# Side-chain edits in a minibinder for a Flavobacteriales single-stranded DNA-binding protein

Target sequence: MNGTLNKVILIGHLGDEVKMHYFEGGNCIGRFPLATNEVYINKTTGEKITSTEWHNIVVRNKAAEICEKYLSKGDKIYIEGRIKSRQWQAEDGATKYTTEIQVTEFTFLTTKKDTDLSKSSLPTGSAPDDFNV

Starting binder: GPVEEAIGRARRVLLEQLMELRNIRRTIRRLGDREPEAARILQQDFAEKLADHQRRERAYRAAVRAYQ

Predicted starting complex, target first:
Amino acid sequence: MNGTLNKVILIGHLGDEVKMHYFEGGNCIGRFPLATNEVYINKTTGEKITSTEWHNIVVRNKAAEICEKYLSKGDKIYIEGRIKSRQWQAEDGATKYTTEIQVTEFTFLTTKKDTDLSKSSLPTGSAPDDFNV
Amino acid sequence: GPVEEAIGRARRVLLEQLMELRNIRRTIRRLGDREPEAARILQQDFAEKLADHQRRERAYRAAVRAYQ
Repeated sequence: MNGTLNKVILIGHLGDEVKMHYFEGGNCIGRFPLATNEVYINKTTGEKITSTEWHNIVVRNKAAEICEKYLSKGDKIYIEGRIKSRQWQAEDGATKYTTEIQVTEFTFLTTKKDTDLSKSSLPTGSAPDDFNV
Repeated sequence: GPVEEAIGRARRVLLEQLMELRNIRRTIRRLGDREPEAARILQQDFAEKLADHQRRERAYRAAVRAYQ
């Protein structure tokens, strides 16, 4: 045992389409925002309160291509991943940090409309890359 | 012809649904009792997708019978 754990489980809805970035050497990543909601009751008024948290999701290579092909804004997804902080430089030279969830596994839970039969290919990377078979 | 192609497309959708159902069930099993809330959500999604699969399967079988 390595004595530490970095694991995240999220079930939520996409806030936008998957944005792809391709690198030299054949690697790619896909990014999309994922919303999760918590609902609690105001003790004084009985009012239902919904709190939304946005997560920056990162998928790689085959998983990214599959997510881009099959996911649309509003679709529901199950993910497992790990938390990573990414540092980057703003145009004014300021150092900025973004917290990302790097996906290790995912399952599509809904689509907003029936799959177009003319695009009938299944996710081919569902088994070994990011799926536990 | 066009009827044969429509039947073929419907069959491929059924196969895709079976693979998706298998993946959801495998995920539920991997979670076990460690993540009961996630498992409950996935179980509900599984049940909904299974019901849709069964409806499509009945329609597919009827279409195949009518074509023959």

The target is a Flavobacteriales single-stranded DNA-binding protein, or possibly one domain of it. The 68-residue binder starts with two helices and a loop against the target's strands, where I9, I11, Y78 and the loop residue L109 offer packing surface, and K76, E80 and E105 offer charges.

All structures and outcomes here come from computation, and none has been checked in the laboratory. Each variant is built from and compared with the reference, the best design so far.

## 1. L42F

Binder L42, in helix 2, rests against target Y78 and L109. What does phenylalanine do here?

Prediction: Computed affinity is far lower, and the binder cannot be placed reliably. The ring may be too bulky.

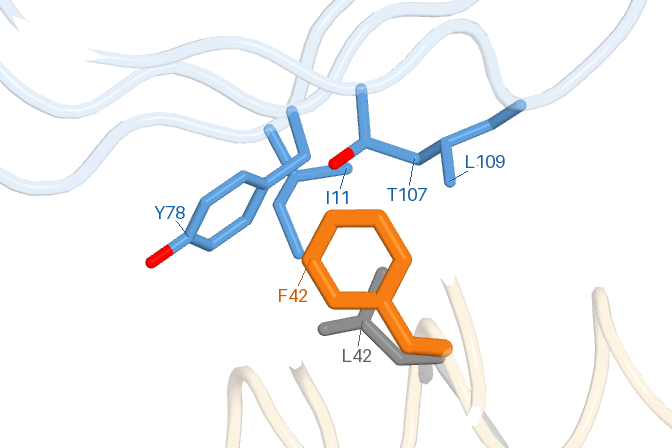
L42F near target Y78 and L109, with the old side chain gray, the new one orange and target residues blue. These views use one predicted model apiece and draw its polar contacts as dashes; some don't hold up in repeat predictions, and the text doesn't count them.

## 2. I41W

Neighboring I41 touches target I11. How does tryptophan compare?

Prediction: The variant is expected to bind more weakly. Its position is uncertain, but the large indole plausibly crowds I11.

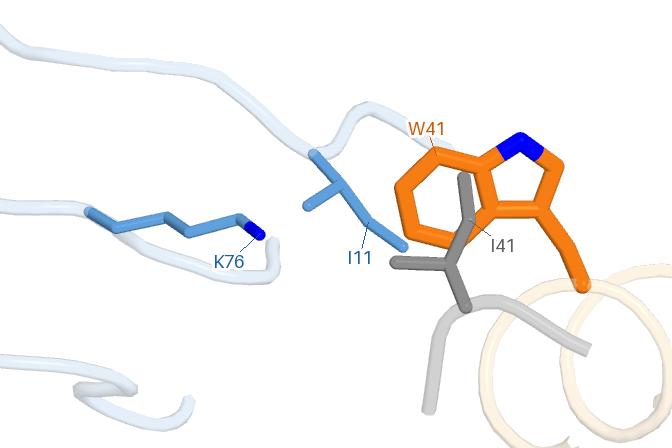
I41W beside target I11 and K76.

## 3. E16T

Binder E16, in helix 1, has no steady partner on the target. Does threonine change anything?

Prediction: The edit is expected to reduce affinity sharply, leaving no dependable binding arrangement. Contacts do not explain this, though β-branched threonine may weaken the helix.

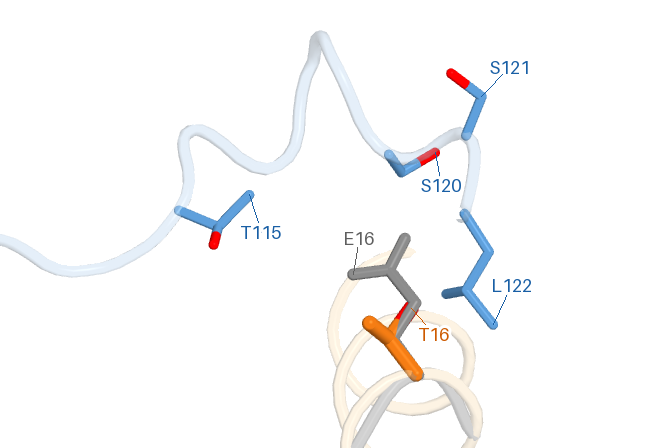
E16T overlaid near target T115, S120 and L122.

## 4. I7L

I7, early in helix 1, also lacks lasting target contact. What follows from leucine?

Prediction: Modelled affinity is lower and the placement unclear. No contact accounts for the drop.

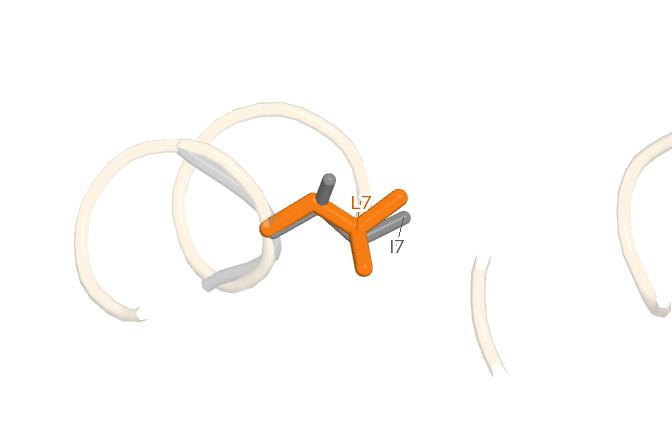
I7L, with no target residue close enough to draw.

## 5. E35D

E35, in the binder's loop, leans on target I9. What if it becomes aspartate?

Prediction: This is predicted to diminish binding greatly, and no reliable complex emerges. Since the charge is retained, shorter reach may be responsible.

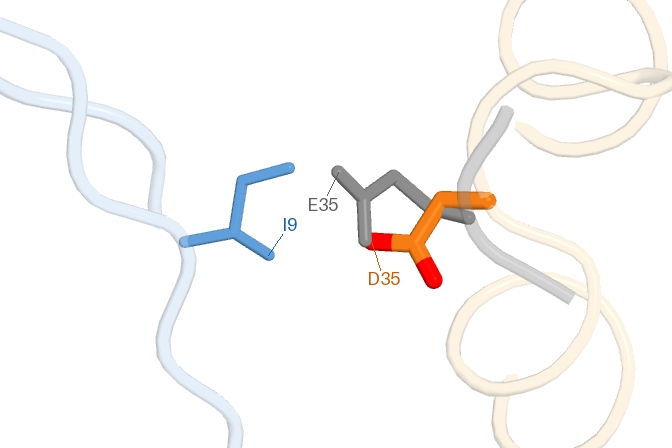
E35D overlaid near target I9.

## 6. R30S

R30, in helix 1, forms salt bridges with target E80 and E105. How does serine fare?

Prediction: The variant is far inferior by the score, with uncertain docking. Short, neutral serine presumably forfeits both charge pairs.

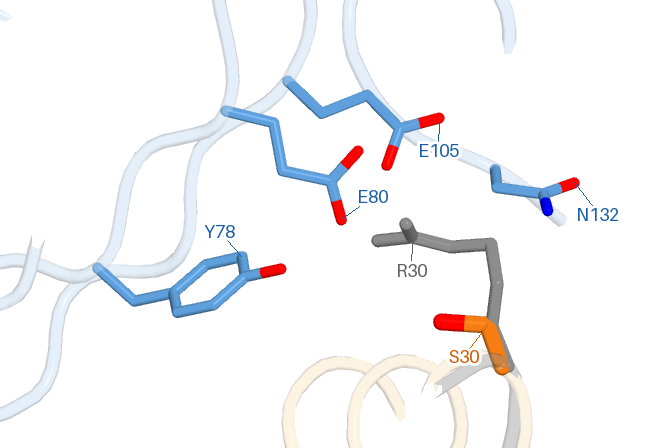
R30S overlaid near target Y78, E80 and E105.

## 7. R22V, L31V and E35R

In helix 1, R22 has no steady partner and L31 grazes target I9, Y78 and E80. Loop residue E35 contacts target I9. What if all three change?

Prediction: Expected affinity is lower, and the binder's position is unresolved. Two helix-disfavoring valines or the charge reversal could contribute, but their effects cannot be separated.

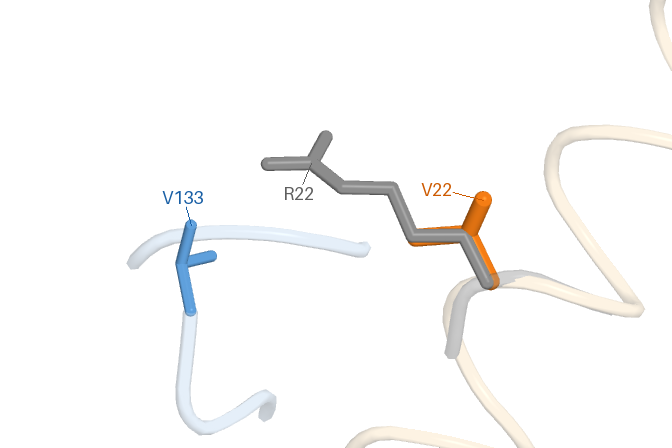
R22V overlaid near target V133.

## 8. I24M

I24, in helix 1, only brushes target T107 and F108. What does flexible methionine do?

Prediction: Computed affinity is about the same, so the starting design remains the reference. The binder shifts and M24 meets target T107 and L109. Binder R11 pairs with target D129, and binder L14 and L15 reach target F131, yet these contacts bring no evident net benefit.

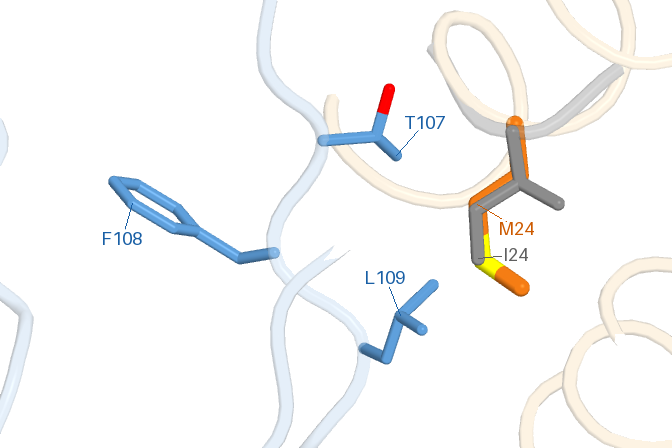
I24M beside target T107, F108 and L109.

## 9. E16Y

Binder E16 has no regular target contact. How does tyrosine do in its place?

Prediction: The variant is predicted to bind more tightly and becomes the reference. The binder repositions, with Y16 against target Y70, L117 and P123. The broad ring probably covers nonpolar surface that suits glutamate poorly.

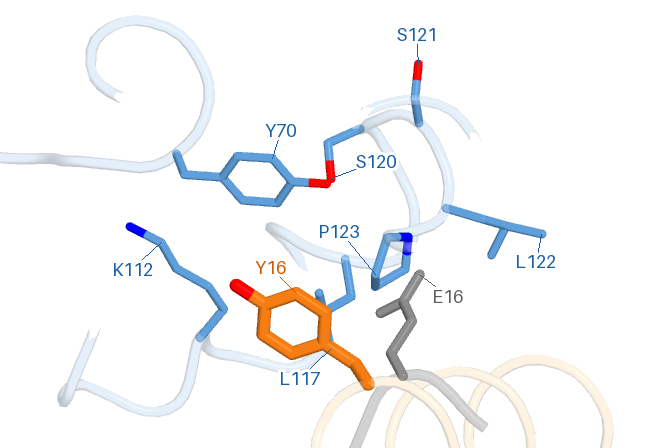
E16Y among target Y70, L117 and P123.

## 10. Y16L

Binder Y16 now lies against target Y70, L117 and P123. What happens with leucine?

Prediction: Modelled affinity is much lower, with no trustworthy placement. Hydrophobicity alone seems insufficient, and tyrosine's reach and flat face may matter.

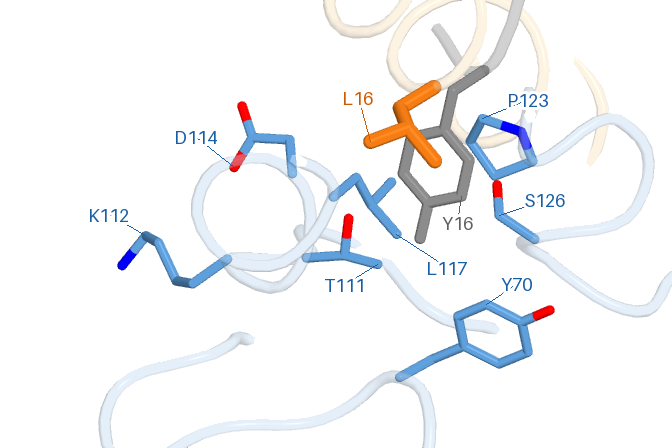
Y16L among target Y70, L117 and P123.

## 11. L18T, E20L and E57L

L18 in helix 1 and E57 in helix 2 lack steady target contacts, while binder E20 skims target T110 and T111. What do these edits do together?

Prediction: They are expected to enhance affinity, and all three are kept. In a shifted arrangement, T18 and L57 meet target F131, and L20 meets target F108 and T111. Binder R11 and L14 engage target D129 and F131 respectively, while packing against target Y70 and K76 is lost. Replacing two charges with leucines may help bury the target's aromatic rings, though no single edit can be credited.

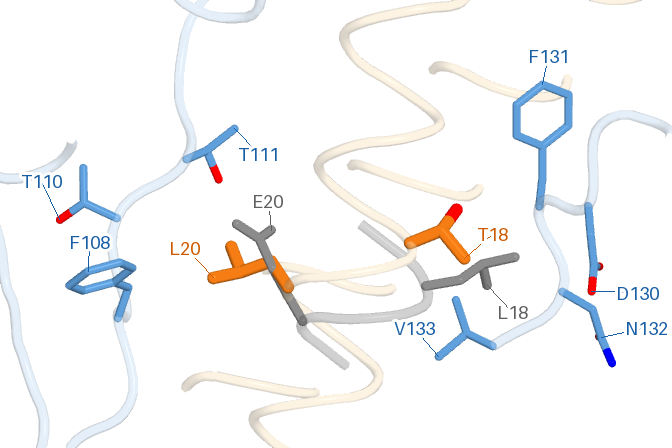
E20L and L18T near target F108, T111 and F131.

## 12. L31Y

L31, late in helix 1, now sits against target Y78. How does tyrosine compare?

Prediction: The variant is predicted to bind far more weakly. Y31 touches and hydrogen-bonds to target E80 instead, which apparently cannot replace leucine's nonpolar fit against Y78.

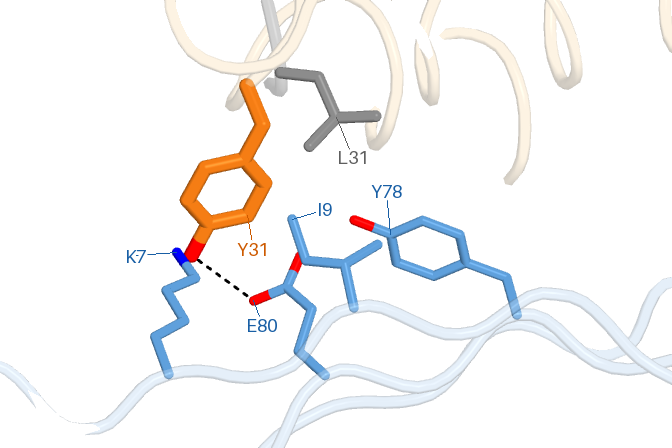
L31Y near target I9, Y78 and E80.

## 13. I24Q

Binder I24 now contacts target L109. What does polar glutamine change?

Prediction: The two designs are comparable by the score, and I24 stays. Q24 still touches L109, suggesting, as methionine does, a tolerant position.

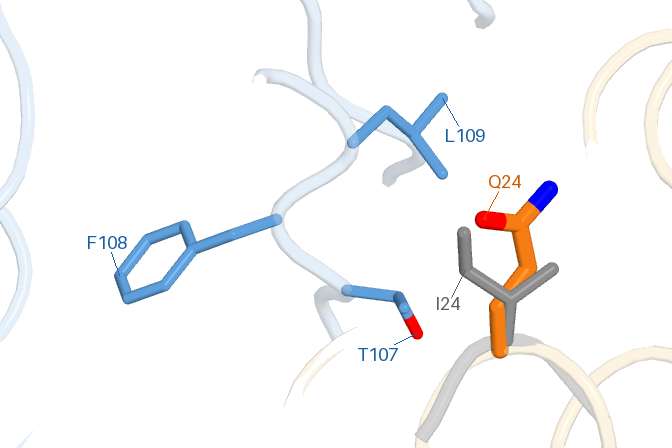
I24Q beside target T107, F108 and L109.

## 14. L21V

L21, in helix 1, touches the target's last residue, V133. What does the smaller valine do?

Prediction: Computed affinity is higher, and V21 joins the reference. It retains the V133 contact, which binder R25 and F46 lose. Binder R12 pairs with target D114, binder V13 meets target K113, and binder Y16 trades target T111 for Y70. The benefit may therefore be indirect, through the seating of the helix.

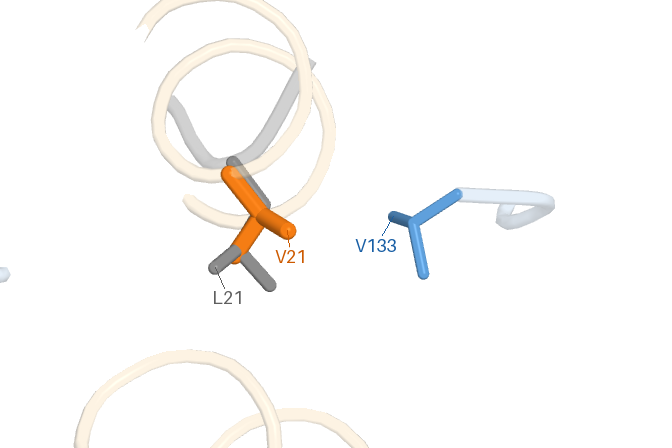
L21V beside target V133.

## 15. K49N

K49, in helix 2, hydrogen-bonds to the backbone of target L109. How does asparagine fare?

Prediction: The edit is predicted to boost binding and is carried forward. N49 keeps that bond and adds one to target T111, which binder Q17 now also bonds to. The compact amide likely suits this loop's polar groups.

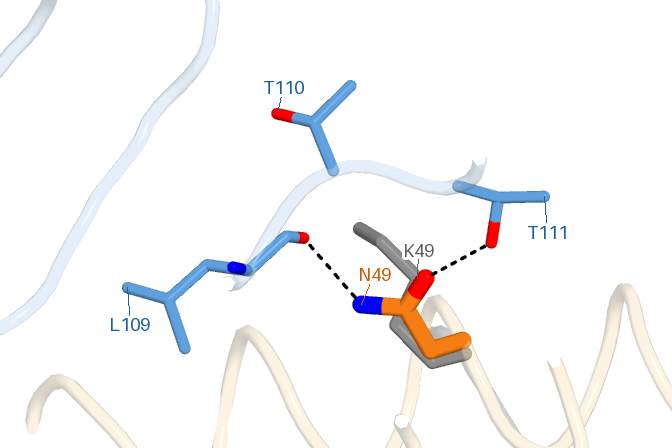
K49N beside target L109, T110 and T111.

## 16. L14K

L14, in helix 1, lies against target F131. What if it becomes lysine?

Prediction: The variant is inferior by the score. K14 has no steady partner, and the binder shifts, gaining a salt bridge to target D114 but losing one to target D129. A charge probably fits poorly in the nonpolar cluster around F131.

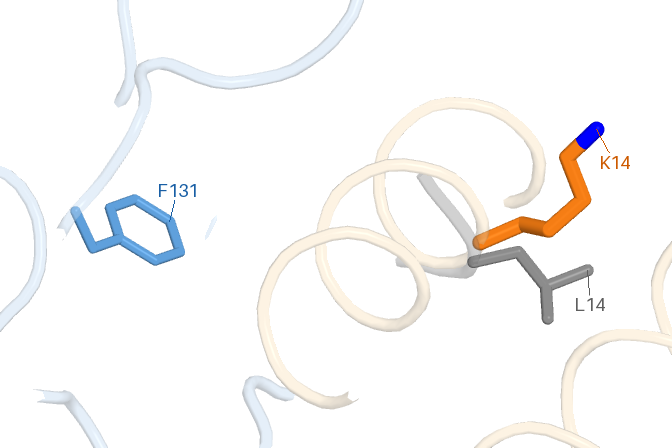
L14K near target F131.

## 17. L20Y

L20, in helix 1, nestles against target F108, L109 and T110. What does tyrosine do there?

Prediction: Expected affinity is lower, so L20 stays. Y20 reaches target T111 and K112 but leaves L109, while binder Y16 and Q17 lose, respectively, packing and a hydrogen bond with T111. The larger ring may displace its neighbors.

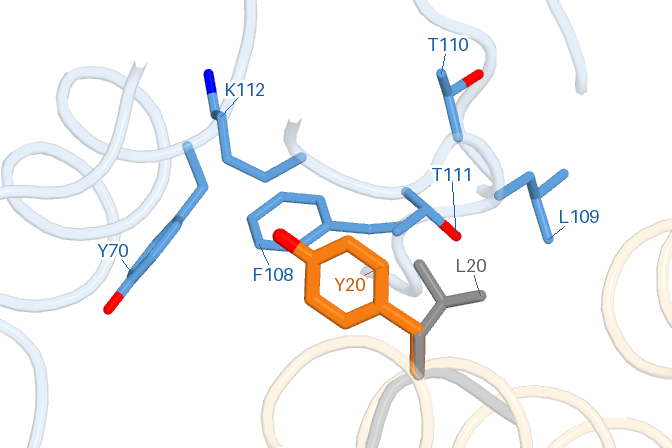
L20Y near target F108, L109, T111 and K112.

## The resulting design

The best design is variant 15, carrying E16Y, L18T, E20L, L21V, K49N and E57L. Its predicted affinity is far higher than the starting binder's, and its interface is modelled with confidence.

Final binder: GPVEEAIGRARRVLLYQTMLVRNIRRTIRRLGDREPEAARILQQDFAENLADHQRRLRAYRAAVRAYQ

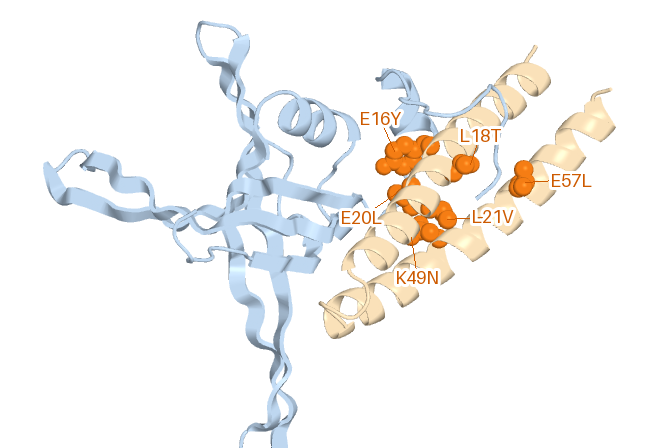
The final complex, with the target pale blue, the binder pale orange and side chains that differ from the start as orange spheres.

## What does this target want from a binder?

On the target's strands, the predictions favor medium-sized aliphatic side chains: binder L31, I41 and L42 over target I11 and Y78. Beside these, they favor binder R30 paired with target E80, and binder E35 long enough to reach target I9.

Farther along, they favor tyrosine at binder position 16 against target Y70 and L117, leucine at 20 against target F108, compact valine at 21, and asparagine at 49 bonding to target L109 and T111. Target F131 is surrounded by side chains including binder L14, T18 and L57, while binder position 24 appears permissive.

The predictions argue against aromatic rings at binder positions 20, 31, 41 and 42, lysine at 14, shortened side chains at 30 and 35, and threonine or leucine at 16.